# Substitutions in a nanobody against lumazine synthase

The starting design is a 115-residue nanobody (VHH) that sits across helices and an adjoining loop of its target, 6,7-dimethyl-8-ribityllumazine synthase from Pseudomonadota. All structures and binding outcomes here are computed predictions, not measurements.

Target sequence: MKKKILIISSSFYKDLEKNLLTSALKEIDKKLFDVNHFSVSGAYEIPQLLNILLKDKKYAFCIALGCIIKGETPHFDIISQSVSDKLLEISIKYNVPVSNGILNCNNFKQAEVRSDPKLKNKGGEAVLAALSVYNSIYKLK

Starting design: EVQLVESGGGLVQTGDSLRLSCAASGSIYDFYYSAWFRQAPGKQRELVARVNIFGKTNYADFAKVRFTISRDTAKQTVYLQMSSLRPEDTAVYYCAVFRGDDSYWGQGTQVTVSS

Here is the predicted structure of the unmutated complex.
Amino acid sequence: MKKKILIISSSFYKDLEKNLLTSALKEIDKKLFDVNHFSVSGAYEIPQLLNILLKDKKYAFCIALGCIIKGETPHFDIISQSVSDKLLEISIKYNVPVSNGILNCNNFKQAEVRSDPKLKNKGGEAVLAALSVYNSIYKLK
Amino acid sequence: EVQLVESGGGLVQTGDSLRLSCAASGSIYDFYYSAWFRQAPGKQRELVARVNIFGKTNYADFAKVRFTISRDTAKQTVYLQMSSLRPEDTAVYYCAVFRGDDSYWGQGTQVTVSS
């Protein structure tokens, strides 16, 4: 049976979410993994939903996708650090790889370039980072 | 840090094939992606093909049928096999590798396709 993976994405910037999700899905081998995807309203909600789901469900690895843009998010530095810290904390708490694909950008153009599947492809990179940890644990490849 | 050196470019005729090589000074497996980009005069640099660390490839639409990206693990070299070349493929071709904020690029190799 296929292993399940979790993607939680923020819909705060819908076009950026679409780019990140497209990028991530391109890197996932559908023969090996089933994707459970949930969308939340903002990056701050991602660790909250992740913790709730991991209490009851098992995933091979998890991917957080989203974008936080300076000047549009009050206390940008604090929110960015808090989300990143909590994602790592949850990964350690549940012994499951959690990749942080939440982009912390200075402006919207930077976010577009980083999220674009044809450019920086950061959503895809997040999957590869999680898969690298997963493979080290389980030696599946 | 890694250095990338492209080779194999040149002047060819429409319909010809050409293989580009990108020799890396270190392990290309330290990076999530190895890729080829191209830039024609007056145009933005565009992705041609990439291969991720696990061997999965992705191609631009114009390249899907005619071009193949591959790697040689022993030589730490990335290849781009181009066939059925067209004048529209005339560009400087760049090899690149990526991980996080780090990106490393070669100097580029010119490919010119005459009518």

Numbering is sequential along each chain and follows no antibody scheme. Binder Y32 and Y33 (CDR1) and N52 and F54 (CDR2) gather around target L128, with Y33 and N52 also hydrogen-bonding to target E27. From CDR3, the G100 backbone bonds to target E125, and D101 pairs with target K122. Each candidate is made from the best design so far, called the baseline.

## 1. N58H, F98W, R99G

Binder N58 (CDR2) grazes target K26 and E27. In CDR3, F98 has no lasting contact and R99 grazes target E125. The candidate is predicted to bind more strongly than the starting design and becomes the baseline.

H58 rests against target K26, while G99 stays marginal. W98 lies against target K120 and bonds to its backbone, and binder S103 gains a hydrogen bond to K120. Engaging this loop probably helps, although no single change can be credited.

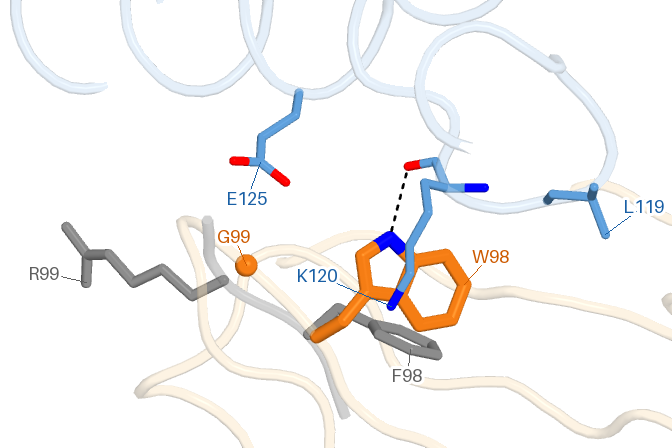
F98W and R99G near target L119, K120 and E125, with old side chains gray, new ones orange and target residues blue. Only one of the repeated predictions is pictured each time, with dashes for its possible hydrogen bonds; the text goes by what most predictions agree on, which may be fewer bonds.

## 2. S103E

Binder S103 (CDR3) hydrogen-bonds to target K120. For S103E, predicted binding is about steady, and the baseline stays. The glutamate meets K120 in a salt bridge, apparently trading one polar contact for another of similar worth.

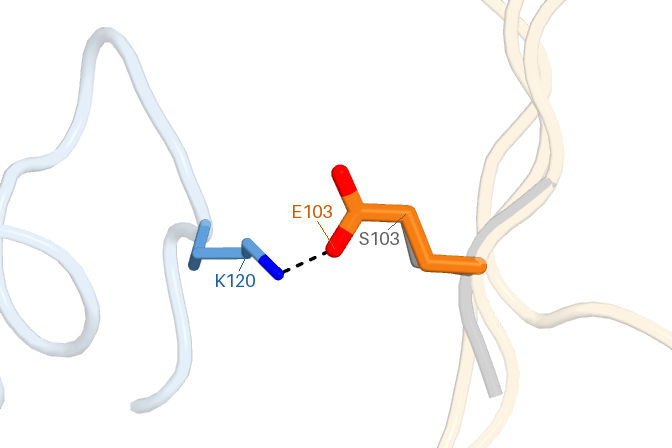
S103E beside target K120.

## 3. K56L

Binder K56 (CDR2) donates a hydrogen bond to the backbone of target K26. The binder with K56L is predicted to underperform the baseline and is dropped. Leucine lies against target E27, an acidic neighbor that probably suits a positively charged lysine better.

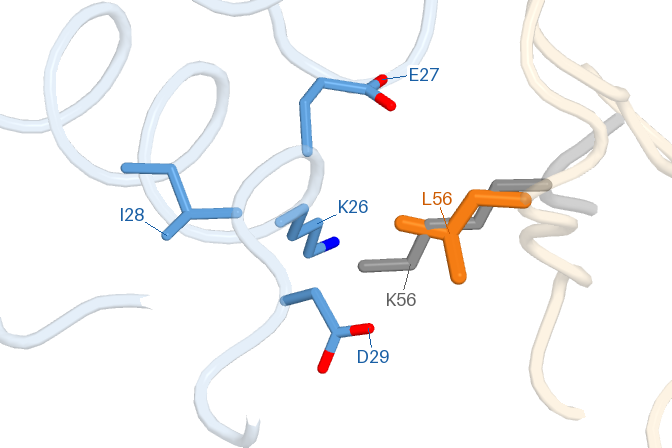
K56L near target K26, E27, I28 and D29.

## 4. Y29F, W98Y, S103E

Binder Y29 (CDR1) has no persistent target contact, while W98 and S103 both hydrogen-bond to target K120. Modelling places this candidate far below the baseline, and it is discarded. No reliable binding arrangement emerges, so contacts cannot explain the loss.

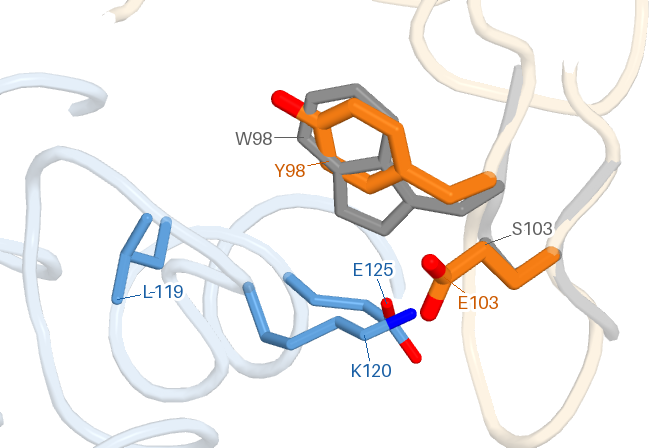
W98Y and S103E overlaid on the baseline pose, near target L119, K120 and E125.

## 5. D30S

Binder D30 (CDR1) makes no lasting contact with the target. The D30S candidate is expected to bind about on par with the baseline and is not kept. Serine also stays clear of the target, which probably accounts for the neutral result.

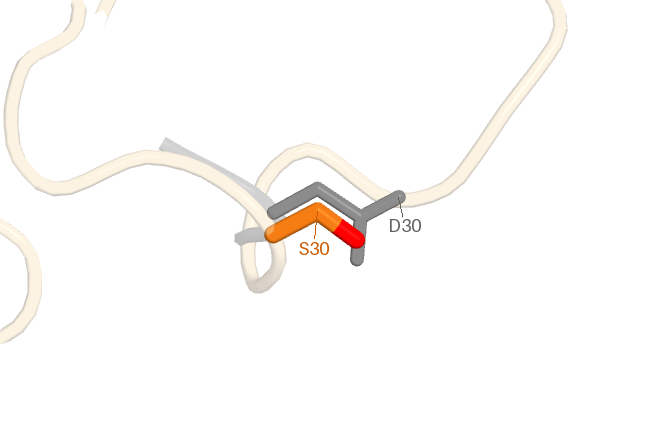
D30S, with no target residue close enough to draw.

## 6. D30S, W98Y

Binder D30 lies off the interface, whereas W98 rests on target K120 and bonds to its backbone. This candidate is predicted to bind more strongly than the baseline, and both changes carry forward.

S30 remains free, and Y98 only brushes target L119 and K120. Binder Y33 exchanges its bond to target E27 for one to the N121 backbone, and binder K56 leaves the target K26 backbone to rest on E27. Since D30S alone is neutral, W98Y is the likelier cause, but the contacts do not clearly explain the gain.

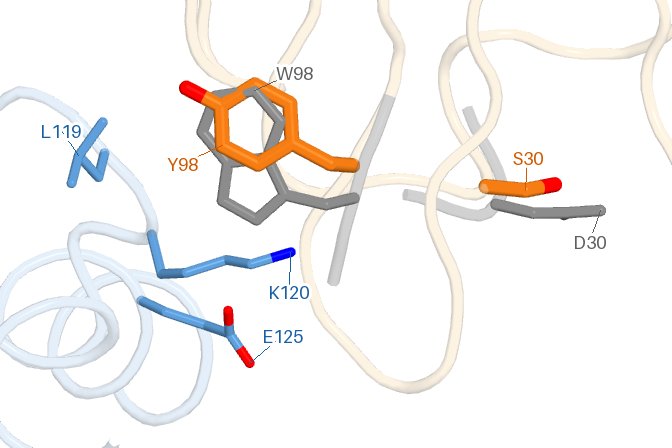
W98Y and D30S, with target L119, K120 and E125.

## 7. R50L, K56A, S103T

Binder R50 (CDR2) bonds to the backbone of target P117 and lies against N121. Binder K56 touches target E27, and S103 now only grazes target K120. For these changes, predicted binding is much lower, and none is kept. The complex cannot be modelled with confidence. Leucine cannot reproduce the arginine's hydrogen bond, a plausible cause that this candidate does not isolate.

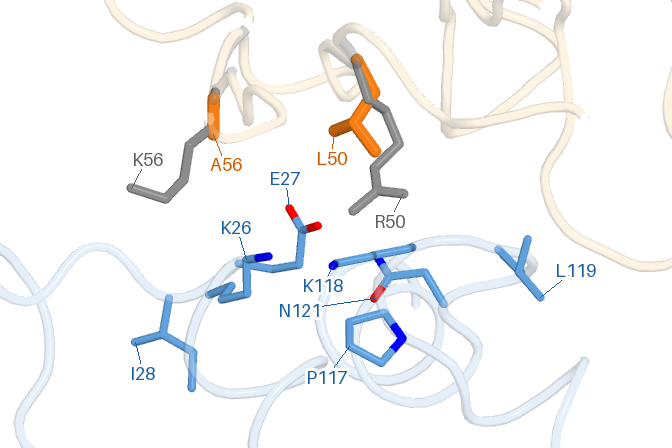
R50L and K56A overlaid on the baseline pose, near target K26, E27, P117 and N121.

## 8. N52I, Y98F

Binder N52 bonds to target E27 and touches L128, while Y98 skims target L119 and K120. The binder with both changes is predicted to underperform the baseline by a wide margin and is dropped. Its placement is unresolved. Both side chains lose their hydrogen-bonding groups, and the loss at the more engaged N52 may matter more.

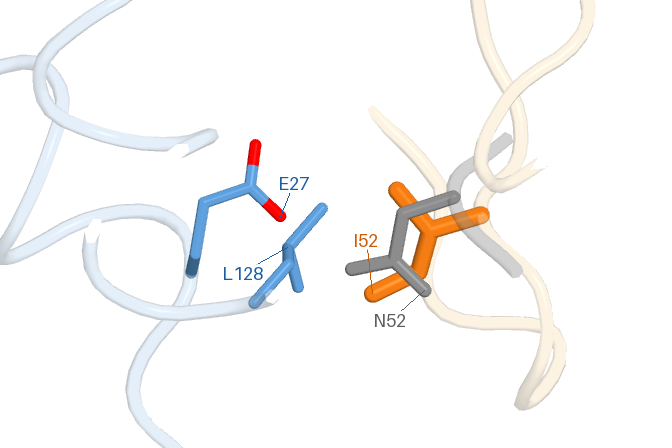
N52I overlaid on the baseline pose, near target E27 and L128.

## 9. S103E

In the current baseline, binder S103 hardly reaches target K120. Modelling places S103E above the baseline, and the change carries forward.

E103 forms a salt bridge with K120, and binder Y98 settles against the same lysine. In candidate 2 this change replaces an existing hydrogen bond, whereas here it fills a near vacancy, which may explain the difference. The result also casts suspicion on Y29F in candidate 4, although that candidate lacks D30S too.

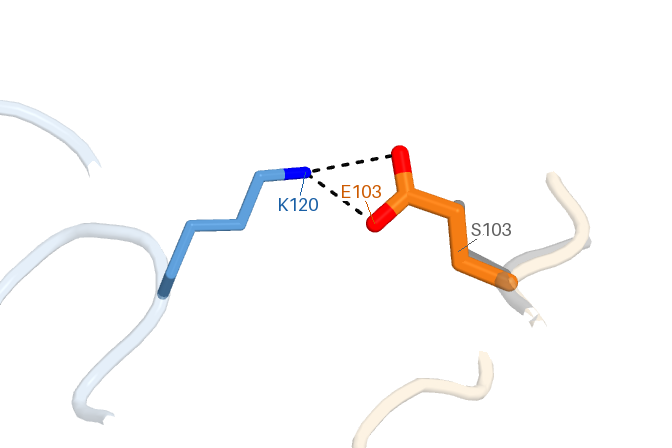
S103E beside target K120.

## 10. F54Y, E103D

Binder F54 covers L128, L131 and S132 on a target helix, and E103 pairs with target K120. The candidate is expected to roughly match the baseline, which is retained.

Y54 still covers L128 and L131 and adds hydrogen bonds to the helix backbone. D103 preserves the salt bridge, and binder framework residue L47 meets target K118. Keeping an aromatic ring and a negative charge appears sufficient.

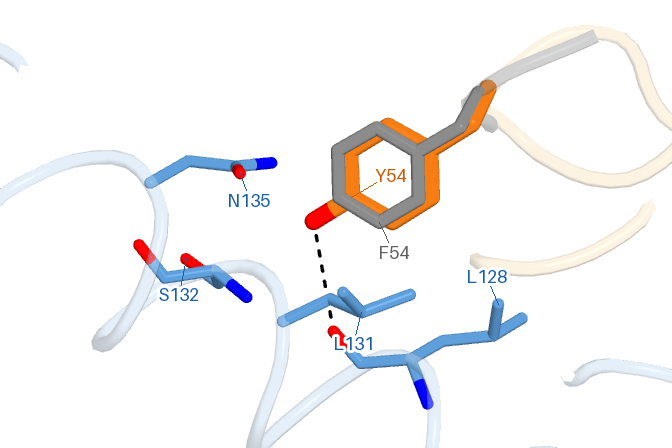
F54Y near target L128, L131, S132 and N135.

## 11. Y33T, F54I, H58S

Binder Y33 hydrogen-bonds to target N121 and the E125 backbone and touches L128. Binder F54 covers the patch around L128, and H58 rests on target K26. This candidate is predicted to bind far less strongly than the baseline and is discarded. It finds no dependable position, perhaps because three rings give way to smaller side chains that fill less of the interface.

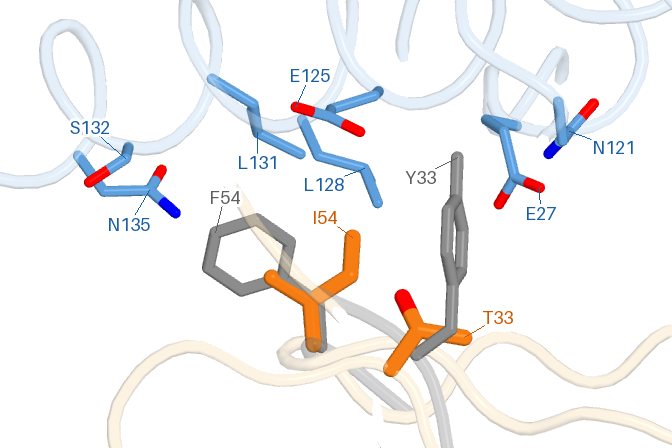
Y33T and F54I overlaid on the baseline pose, near target N121, E125, L128 and L131.

## 12. R50E

Binder R50 holds the target loop through the P117 backbone and N121. For R50E, computed binding is much lower, so arginine stays.

E50 forms a salt bridge with target K26 but sits close to the like-charged E27. Binder Y33 shifts toward E27 and loses its bonds to the target N121 and E125 backbones. Repulsion and a loosened hold on the loop probably outweigh the new ion pair.

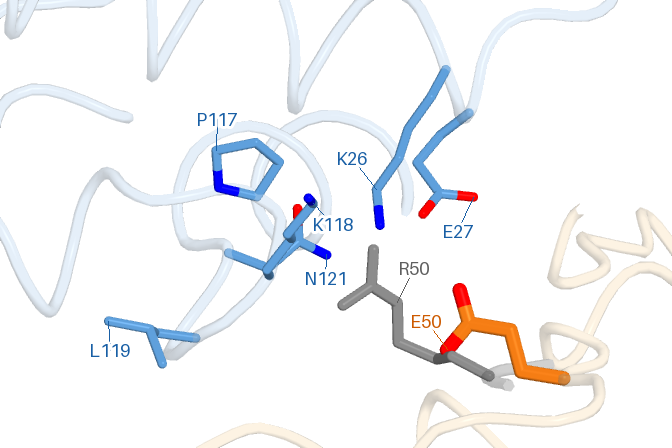
R50E near target K26, E27, P117 and N121.

## 13. F54L, Y98G

Binder F54 lies on target L128, L131 and S132, while Y98 now bonds to the target L119 backbone and leans on K120. The binder with these changes is predicted to fall far short of the baseline and is dropped. No well-defined complex results. Losing either aromatic surface could be responsible, and glycine may also loosen CDR3.

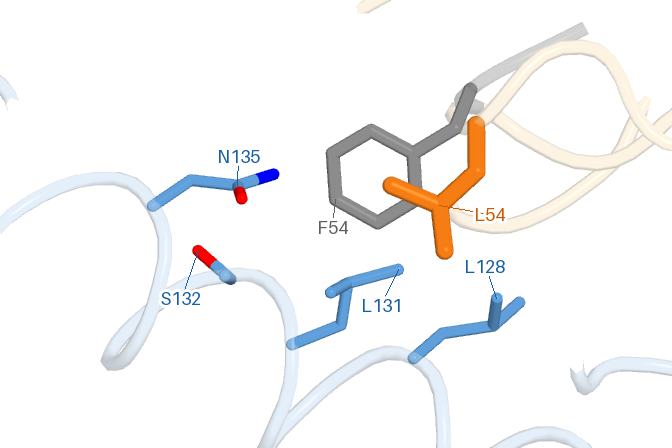
F54L overlaid on the baseline pose, near target L128, L131, S132 and N135.

## 14. R50F, K56A, G99K

Binder R50 contacts target P117 and N121, K56 touches target E27, and G99 grazes target E125. Modelling places the candidate far below the baseline, and it is not kept. Its orientation is uncertain. Any attraction between the new lysine and E125 seems unable to rescue the combination.

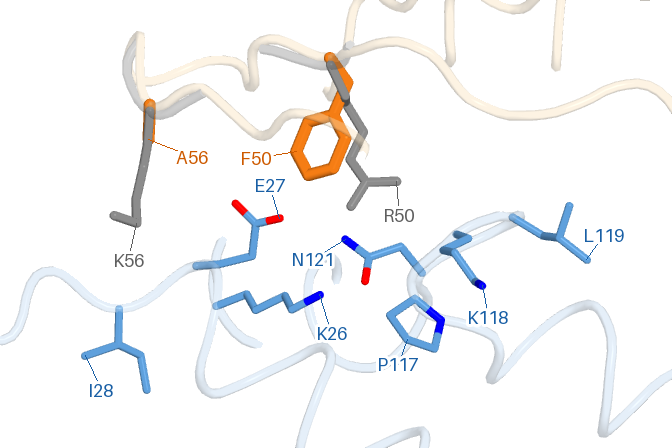
R50F and K56A overlaid on the baseline pose, near target K26, E27, P117 and N121.

## 15. Y32W, N52R, G99L

Binder Y32 lies across target E125, L128 and A129, N52 bonds to target E27, and G99 skims E125. The candidate is expected to show far weaker binding than the baseline and is discarded. It cannot be placed reliably. All three replacements are larger, so crowding is a possible cause.

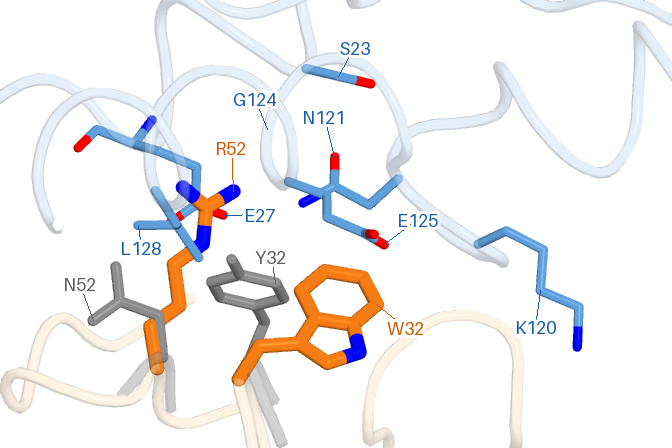
Y32W and N52R overlaid on the baseline pose, near target E27, N121, E125 and L128.

## 16. R50F

Binder R50 donates a hydrogen bond to the target P117 backbone and lies along N121. With R50F alone, the candidate is predicted to bind far less strongly than the baseline, which stands. No convincing complex forms in the model. Together with R50E, this suggests that the site needs arginine's long, positive hydrogen-bond donor, which neither a ring nor an acid supplies. This change could by itself account for candidate 14.

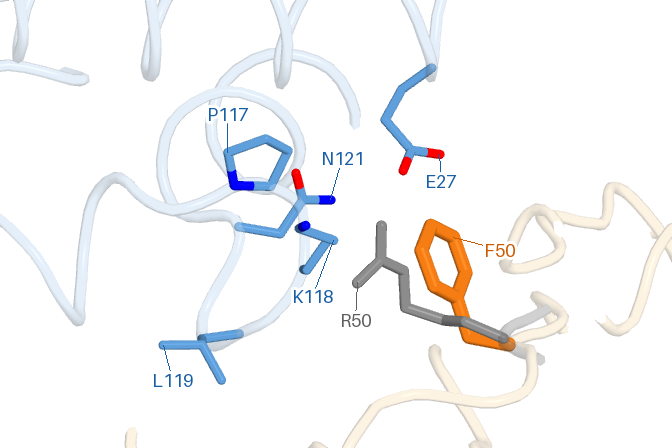
R50F overlaid on the baseline pose, near target E27, P117 and N121.

## 17. Y32K, N52H, Y98E

Binder Y32 and N52 flank target L128, with N52 also bonding to target E27, and Y98 holds target L119 and K120. For these changes, predicted binding is much lower, and none carries forward. Without a trustworthy structure the cause is unclear, although replacing two tyrosines with charged side chains probably sacrifices packing.

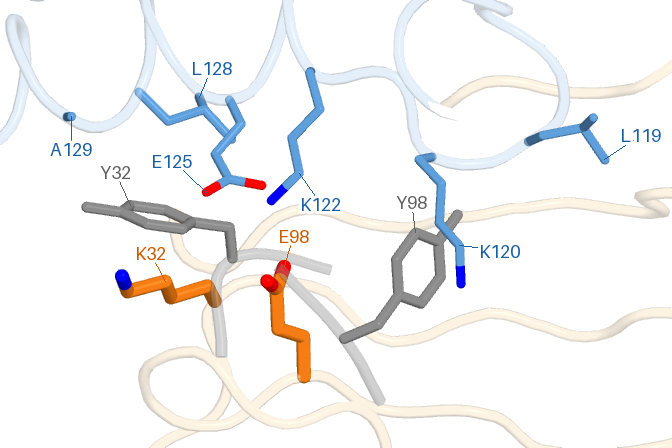
Y98E and Y32K overlaid on the baseline pose, near target L119, K120, E125 and L128.

## 18. H58P

Binder H58 rests against target K26. The binder with H58P is predicted to underperform the baseline and is dropped.

P58 touches target K26 and E27, while binder K56 loses its E27 contact. Binder L47 reaches target K118, and R50 gains a bond to the target L119 backbone. These contacts do not explain the decline; proline may strain the CDR2 backbone.

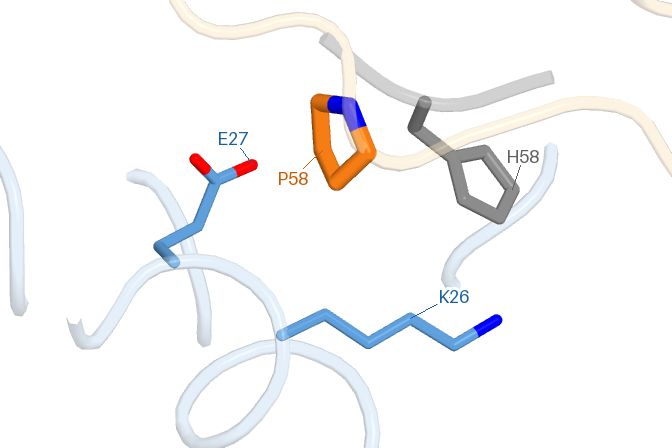
H58P beside target K26 and E27.

## The final design and what the target favors

Candidate 9 is the best overall, with far stronger predicted binding than the start and a confidently modelled interface. It carries D30S, N58H, F98Y, R99G and S103E.

Final sequence: EVQLVESGGGLVQTGDSLRLSCAASGSIYSFYYSAWFRQAPGKQRELVARVNIFGKTHYADFAKVRFTISRDTAKQTVYLQMSSLRPEDTAVYYCAVYGGDDEYWGQGTQVTVSS

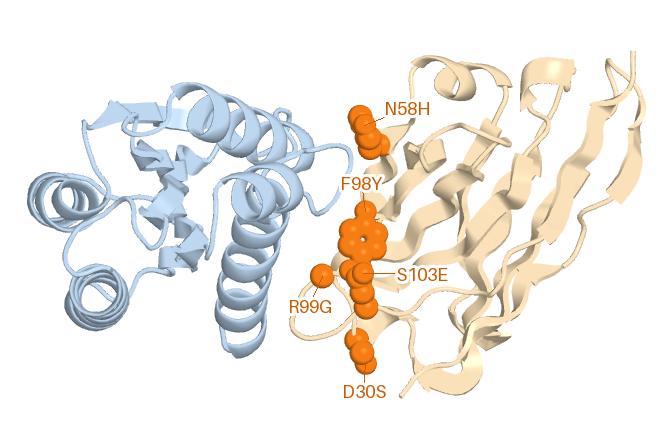
The final complex, with the target pale blue, the binder pale orange and side chains that differ from the start as orange spheres.

The predictions favor aromatic binder residues at 32, 33 and 54 around target L128, with either phenylalanine or tyrosine at 54, and a compact polar N52 bonding to target E27. These preferences rest on contacts and combined changes. The most direct evidence supports arginine at binder 50, reaching the backbone of the target loop.

Target K120, on the same loop, is best served by tyrosine at binder 98 together with an acidic residue at 103. Nearby, the binder G100 backbone bonds to target E125, while binder K56 and H58 cover target E27 and K26. The predictions argue against acidic or hydrophobic residues at 50, leucine at 56, proline at 58, and combinations that replace N52 or strip the interface of its aromatic rings.